# Design review: a minibinder for a plasmid stabilization system protein from Methanomicrobiales

Target, the plasmid stabilization system protein: MKPFDIVIIPPAERDLARLDPPSAQRIQKALADLAHEENPYRFLKRLEGNHTPPFFSLRVGKYRAILKIHNERLIIIVIEVGPRRTVYRTF

Starting binder: SEEEERLARELYFEAIDVFVDAFEAVSEISKASKSASAIKEAIEIVSKALARLRALLEKLKNNNAPGAKRRVKRVEEFIDYFDALERALRALL

Predicted starting complex, target first:
Amino acid sequence: MKPFDIVIIPPAERDLARLDPPSAQRIQKALADLAHEENPYRFLKRLEGNHTPPFFSLRVGKYRAILKIHNERLIIIVIEVGPRRTVYRTF
Amino acid sequence: SEEEERLARELYFEAIDVFVDAFEAVSEISKASKSASAIKEAIEIVSKALARLRALLEKLKNNNAPGAKRRVKRVEEFIDYFDALERALRALL
């Protein structure tokens, strides 16, 4: 299987369910598009810290999905409002 | 302070790691078996994760970095999920 598998775990499922339908659809489409990329890392920002494996974020409009990549799986953990440029270090 | 903020982020992402690792382990057990032994194993994993999450939650509550309320609420949601899962698993025995 060439594309990555998307695994949306319960916290992220709950986050999606709480969004307005257009935003949820945009995020789900962005995740699907990411899974079909040969190199999904091109579209991800590595989050600060010494986590092993590292956390990544995917920005979709004002939202971000926090995820890990493990065994060709994109594990989507939470979806939240991403930082604004002026509030860069508060998350 | 920067140190408090760094500690808060570390505690928060550790809680996320604990949740993800336990969730994946229970998922693997569930895929392999529905036996009483498998259910007891899943309960043990969830119970250990809950204990760890509660300890992390208390440390997060003692931190006053920006975003503290949001992080506490998220970890409480992790705990609520596993509390419900543990009850559901015990009901299968």

All structures and outcomes here were predicted from modelled interfaces, not measured.

## 1. Mutant R74Y

R74Y ranked far worse than the starting design. Arg74, on the binder's third helix, had formed a salt bridge with target Asp15 and rested against target Val78. With tyrosine there, the model could not place the binder reliably, which suggested that a neutral ring was a poor substitute for a long, positive side chain.

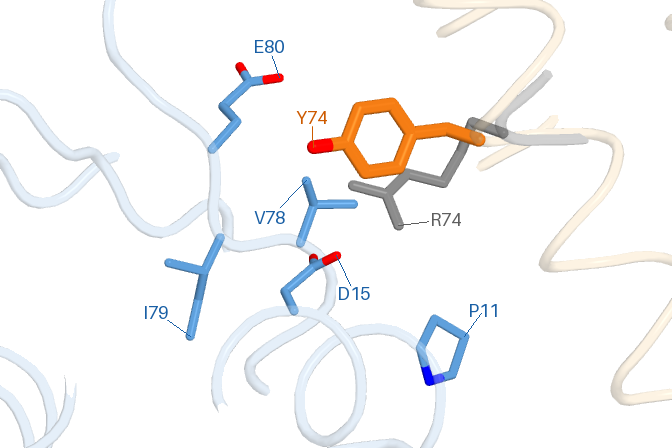
R74Y near target Asp15, Val78 and Glu80, with the old side chain in gray, the new one in orange and target residues in blue. Here and below, any dashes link polar atoms that lie close in one sampled model; the description keeps to bonds found in a majority of the models.

## 2. Mutant F19L

F19L left the ranking about the same and was not kept. On the binder's first helix, leucine lay against target Ile9 and Pro11 as phenylalanine had, although binder Arg9 lost contact with target Phe91. This nonpolar patch apparently did not require a ring at position 19.

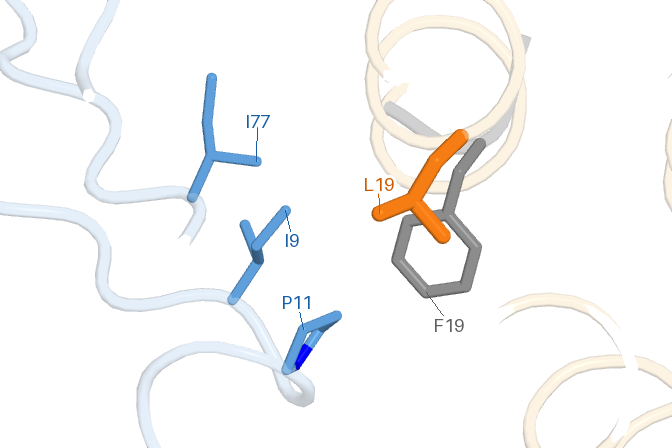
F19L beside target Ile9, Pro11 and Ile77.

## 3. Mutant F13E/R71Y/R74S/E77A

By the model, F13E/R71Y/R74S/E77A was far less likely to bind than the start. Binder Phe13 had covered target Leu47, His51 and Phe55, while binder Arg71 had only grazed target Thr90 and Phe91. Binder Arg74 and Glu77 had paired with target Asp15 and Arg18, respectively. No dependable complex emerged. Losing a ring and two salt bridges was a plausible cause, but no single substitution could be blamed.

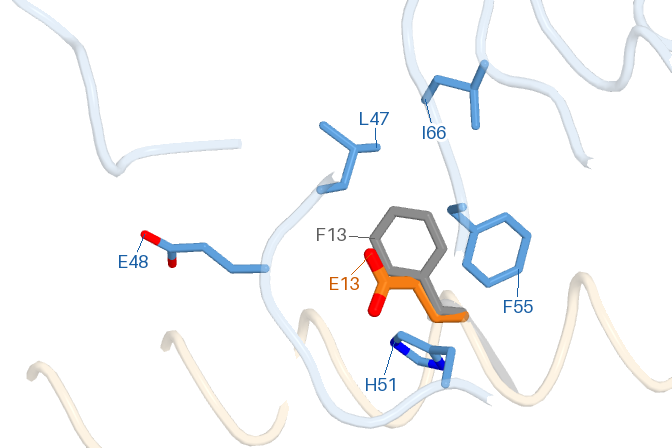
F13E near target Leu47, His51 and Phe55, with the mutant laid onto the earlier design's pose.

## 4. Mutant R74L

With R74L, the design ranked far worse than the start, and its placement became uncertain. Leucine could in principle offer nonpolar contact to target Val78, but could not replace arginine's salt bridge with target Asp15. Hydrophobic bulk seemed insufficient here.

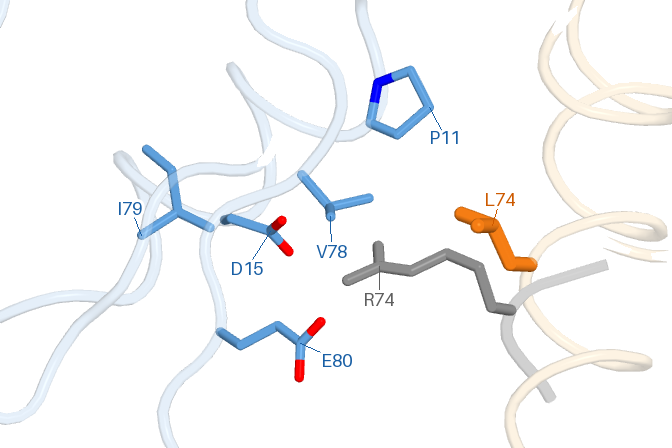
R74L beside target Asp15, Val78 and Glu80.

## 5. Mutant F23A

F23A made binding far less likely, by the model. The ring of Phe23, on the binder's first helix, had rested on target Ile9 and Pro10, and the mutant had no trustworthy docked arrangement. A methyl group was probably too small to cover that nonpolar surface.

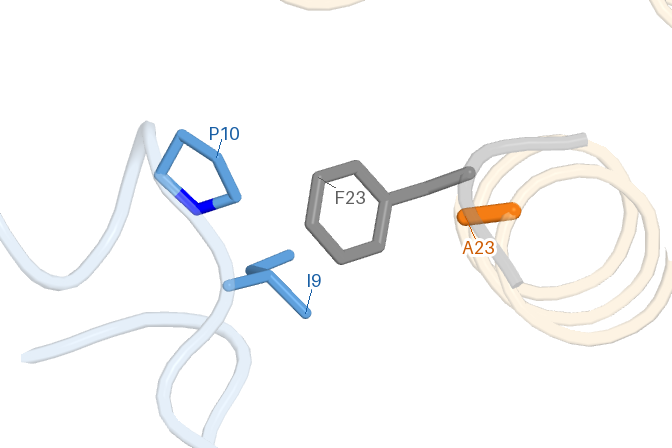
F23A next to target Ile9 and Pro10.

## 6. Mutant R9Y/F13N/I16V/F23Q

R9Y/F13N/I16V/F23Q ranked worse than the start. All four substitutions lay on the first helix, and the binder shifted on the target. Binder Tyr9 traded arginine's contact with target Phe91 for target Glu48, His51 and Phe55, and hydrogen-bonded to the target backbone at Pro53 and Phe55. Binder Asn13 kept contact with target Phe55 and hydrogen-bonded to target Lys68 and the Pro53 backbone.

Binder Val16 met target Ile79 instead of Phe55 and Ile77, while binder Gln23 lost target Ile9 and only brushed Pro10. The new hydrogen bonds apparently did not repay the lost nonpolar packing, though the individual effects could not be separated.

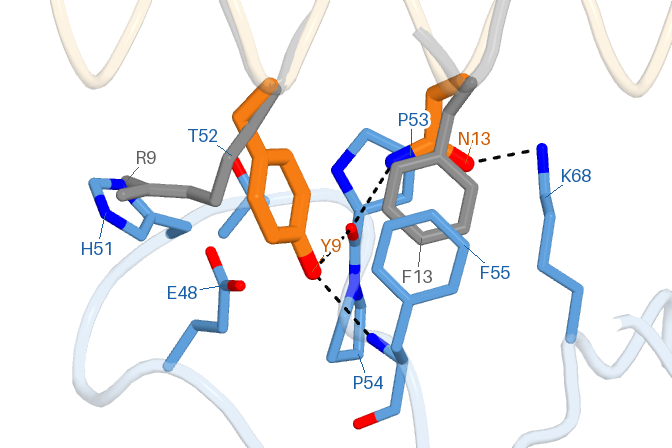
R9Y and F13N near target His51, Pro53, Phe55 and Lys68, with the old binder laid onto the new pose.

## 7. Mutant F19Y/F23K/P66N/F78D

The model judged F19Y/F23K/P66N/F78D far less likely to bind than the start. Binder Phe19, Phe23 and Phe78 had together covered target Ile9, Pro10 and Pro11, whereas Pro66, in a binder loop, had no lasting target contact. No reliable complex was found. Charged side chains probably suited this nonpolar patch poorly, but none of these substitutions was tested alone.

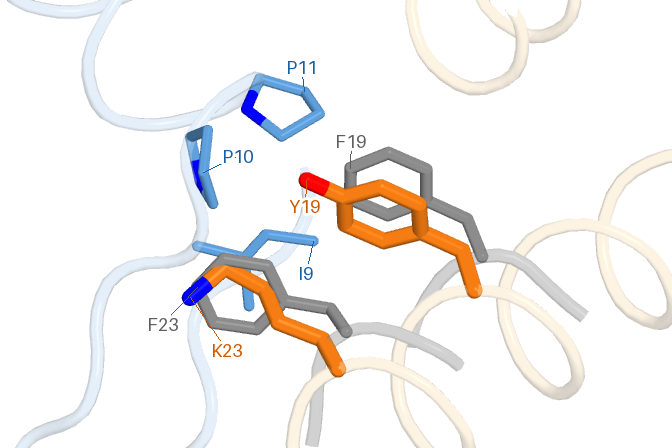
F19Y and F23K beside target Ile9, Pro10 and Pro11.

## 8. Mutant R71A

R71A ranked better than the start and became the running best. On the binder's third helix, arginine had skimmed target Thr90 and Phe91, and alanine skimmed only Thr90.

Binder Tyr12 gained a hydrogen bond to target Glu80 and contact with target Thr90, and binder Ile16 moved from target Ile77 to Ile79. Binder Phe13 and Asp17 lost target Leu47 and Phe55, respectively. Removing a bulky, little-used side chain may have let the interface settle differently.

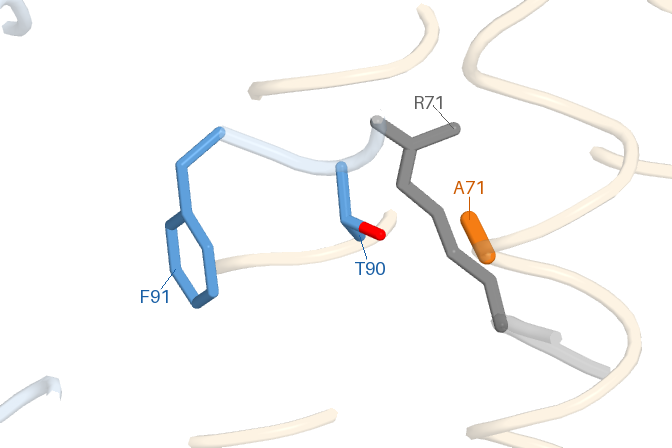
R71A near target Thr90 and Phe91.

## 9. Mutant E10D/E24L/L57E/R70F

Adding E10D/E24L/L57E/R70F made the design more likely to bind, by the model, and all four were carried forward. Binder Leu24 gave up glutamate's salt bridge with target Arg73 for light contact with target Val7, His70, Arg73 and Ile77. Binder Phe70 lay against target Glu80, whereas arginine had touched target Thr86 and hydrogen-bonded to its backbone.

Binder position 10 still only grazed target His51, and position 57, on the second helix, still made no steady contact. The two new nonpolar side chains were plausible contributors, but this mutant could not apportion the gain.

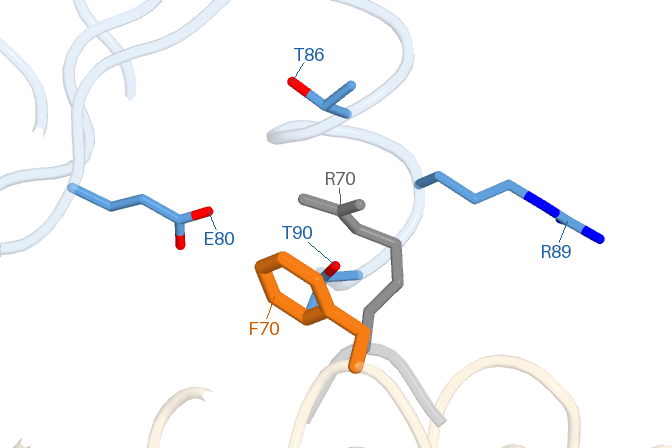
R70F among target Glu80, Thr86, Arg89 and Thr90.

## 10. Mutant Y12F

Y12F ranked worse than the running best. Either ring on the binder's first helix rested against target Phe91, and the earlier hydrogen bond to target Glu80 was already absent. Elsewhere, binder Ile16 slipped from target Ile79 to Ile77, and binder Arg74 lost target Pro11 and a hydrogen bond to the target's Ile79 backbone. The hydroxyl may have supported that arrangement indirectly.

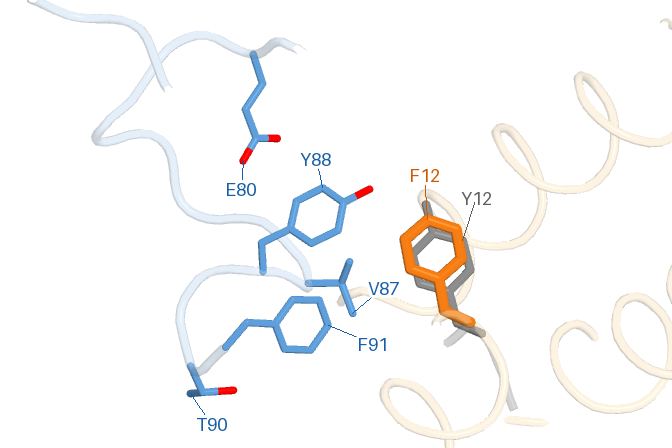
Y12F near target Glu80, Thr90 and Phe91.

## 11. Mutant A71K

With A71K, the design ranked better and became the new running best. Binder Ala71 had by then no steady target contact, whereas lysine hydrogen-bonded to the backbone of target Thr90. Binder Phe70 gained target Arg89, binder Arg74 gained target Glu80, and binder Glu77 paired with target Arg14. Binder Arg9 and Phe23 lost target Phe91 and Ile9, respectively.

Since arginine had earlier ranked below alanine here, positive charge alone was an unlikely explanation. Lysine's smaller tip may have fitted the target backbone better, although the surrounding binder had also changed.

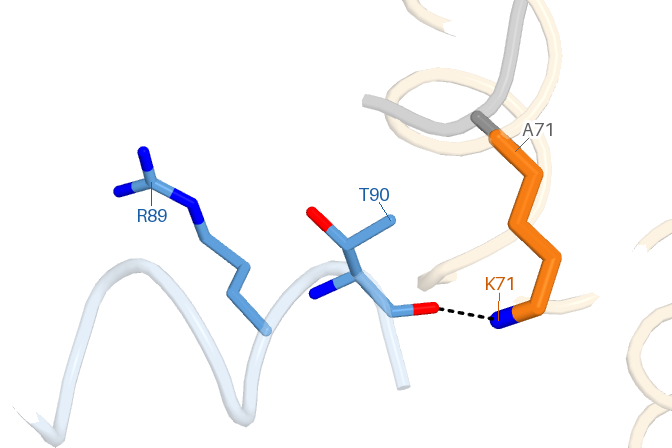
A71K beside target Arg89 and Thr90.

## 12. Mutant R74K

R74K was far less likely to bind than the running best, by the model. Binder Arg74 had bridged to target Asp15, lain against target Pro11 and Glu80, and hydrogen-bonded to the target's Ile79 backbone. Lysine kept the salt bridge but exchanged the other contacts for target Val78. Both sat near the like charge of target Arg18.

Charge was therefore not enough. Arginine's broad guanidinium group, which can donate hydrogen bonds in several directions, probably mattered.

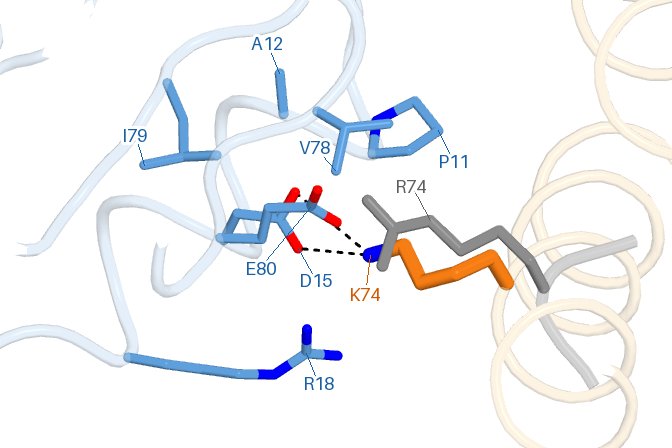
R74K among target Pro11, Asp15, Arg18, Val78, Ile79 and Glu80.

## 13. Mutant L24E

The reversion L24E ranked worse than the running best. Glutamate restored the salt bridge with target Arg73 in place of leucine's light contacts with target Val7, His70, Arg73, Ile75 and Ile77. This isolated a benefit of binder Leu24. In these partly nonpolar surroundings, the salt bridge may not have repaid the cost of stripping water from a carboxylate.

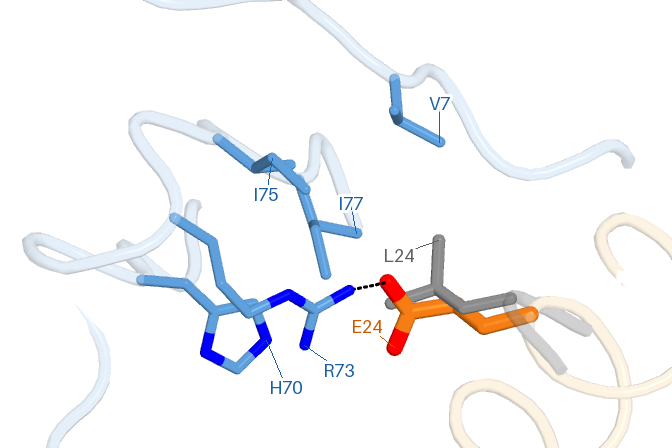
L24E near target Val7, His70, Arg73, Ile75 and Ile77.

## 14. Mutant G67T

G67T made little difference to the ranking and was not carried forward. On the binder's third helix, glycine and threonine alike only brushed target Arg89, so the added side chain seemed to find little to engage.

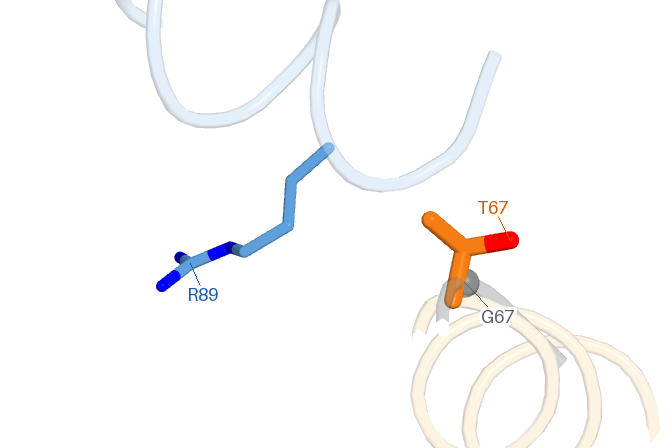
G67T next to target Arg89.

## 15. Mutant F13L

By the model, F13L was less likely to bind than the running best. Leucine retained the ring's contacts with target Phe55 and Phe91 but lost target His51, and binder Arg74 lost target Glu80. The larger, flat side chain probably spanned this aromatic cluster more fully.

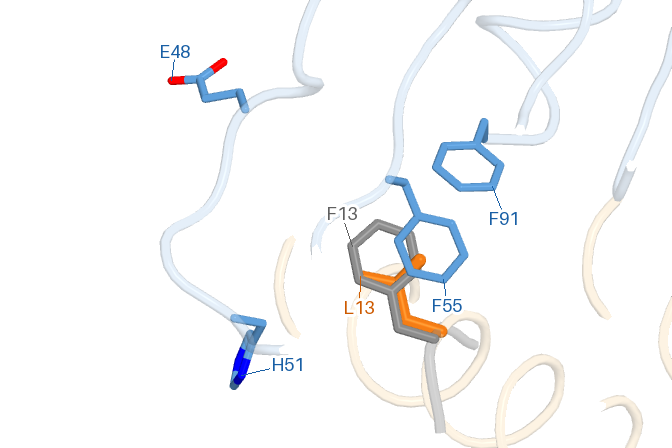
F13L among target His51, Phe55 and Phe91.

## 16. Mutant I16M

I16M ranked worse than the running best. Methionine still met target Phe55 and Phe91 but lost isoleucine's contact with target Ile79, and binder Arg74 again lost target Glu80. Gains elsewhere, including a hydrogen bond from binder Tyr12 to target Glu80, did not compensate. Isoleucine's branched, less flexible shape may have fitted this site better.

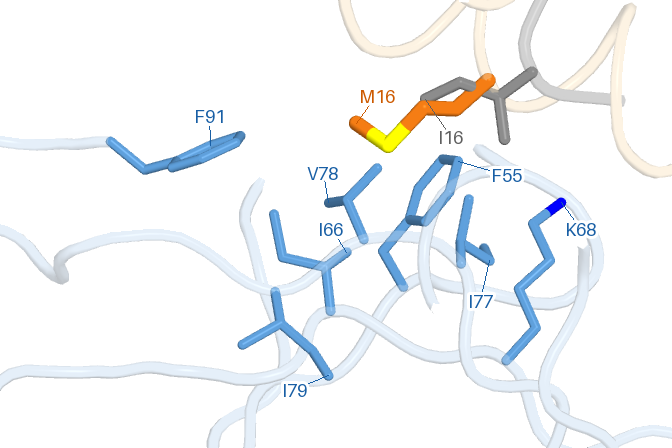
I16M among target Phe55, Ile77, Ile79 and Phe91.

## 17. Mutant R74L

Made this time in the updated running best, R74L again ranked far worse. Leucine merely grazed target Thr90, giving up the target's Asp15 salt bridge, Ile79 backbone bond and Pro11 and Glu80 contacts. Binder Ile16 also slid from target Ile79 to Ile77. The accumulated substitutions had evidently not relieved the dependence on arginine.

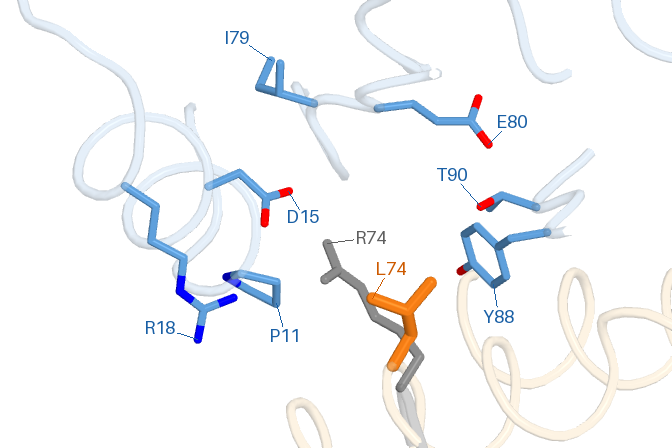
R74L near target Pro11, Asp15, Ile79, Glu80 and Thr90.

## 18. Mutant F70H

F70H left the design less likely to bind than the running best, by the model. Binder Phe70 had lain against target Arg89, while histidine only skimmed target Arg89 and Thr90. A smaller, more polar ring probably offered that arginine a poorer packing surface.

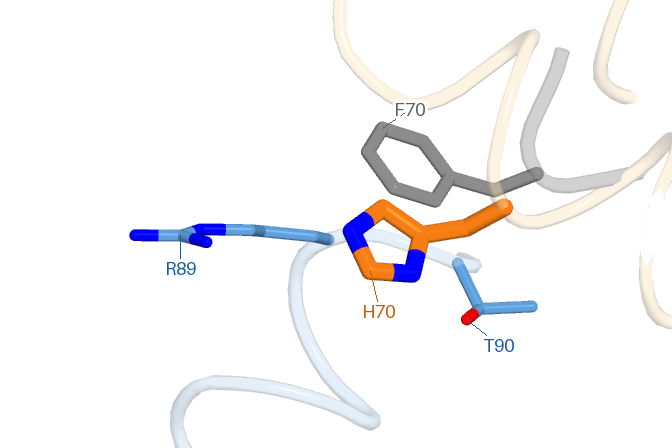
F70H beside target Arg89 and Thr90.

## 19. Mutant E77T

E77T ranked about level with the running best and was not kept. On the binder's third helix, a salt bridge with target Arg14 gave way to contact with target Pro11. Either the bridge contributed little or the new packing offset its loss.

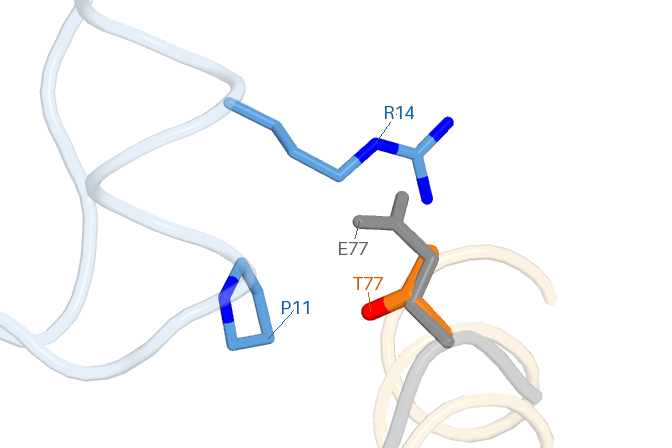
E77T near target Pro11 and Arg14.

## The final design

Mutant 11 was the overall best. It carried E10D/E24L/L57E/R70F/R71K relative to the start, ranked far better than that design and had a confidently predicted interface.

Final binder: SEEEERLARDLYFEAIDVFVDAFLAVSEISKASKSASAIKEAIEIVSKALARLRALEEKLKNNNAPGAKFKVKRVEEFIDYFDALERALRALL

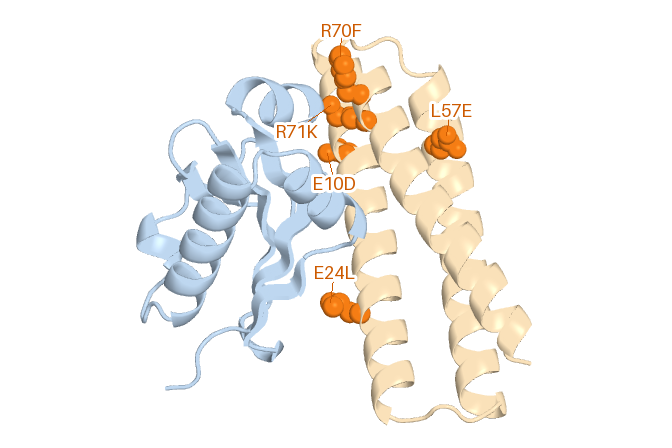
The whole final complex, with the target in pale blue, the binder in pale orange and side chains that differ from the start as orange spheres.

## What this target wants from a binder

The predictions favored a largely nonpolar face on the binder's first and third helices, anchored by binder Arg74 reaching target Asp15 and the Ile79 backbone. Every replacement tried there ranked far worse, even lysine.

Two target patches favored large hydrophobic side chains. Target Ile9, Pro10 and Pro11 were covered by binder Phe19, Phe23, Phe78 and Tyr81, with leucine tolerated at position 19. Around target His51, Phe55, Ile79 and Phe91, the model preferred binder Tyr12 to phenylalanine, Phe13 to leucine and Ile16 to methionine. Binder Asp17 paired with target Lys68 and binder Val20 met target Ile77, but neither was varied.

Elsewhere on the binder, the predictions favored Leu24 over glutamate, Phe70 over histidine, and Lys71 for reaching the target's Thr90 backbone. Binder positions 67 and 77 tolerated threonine. The predictions argued against shrinking binder Phe23 to alanine, against combinations that put polar or charged residues in place of the interface rings, and against assuming that a salt bridge would outrank nonpolar contact.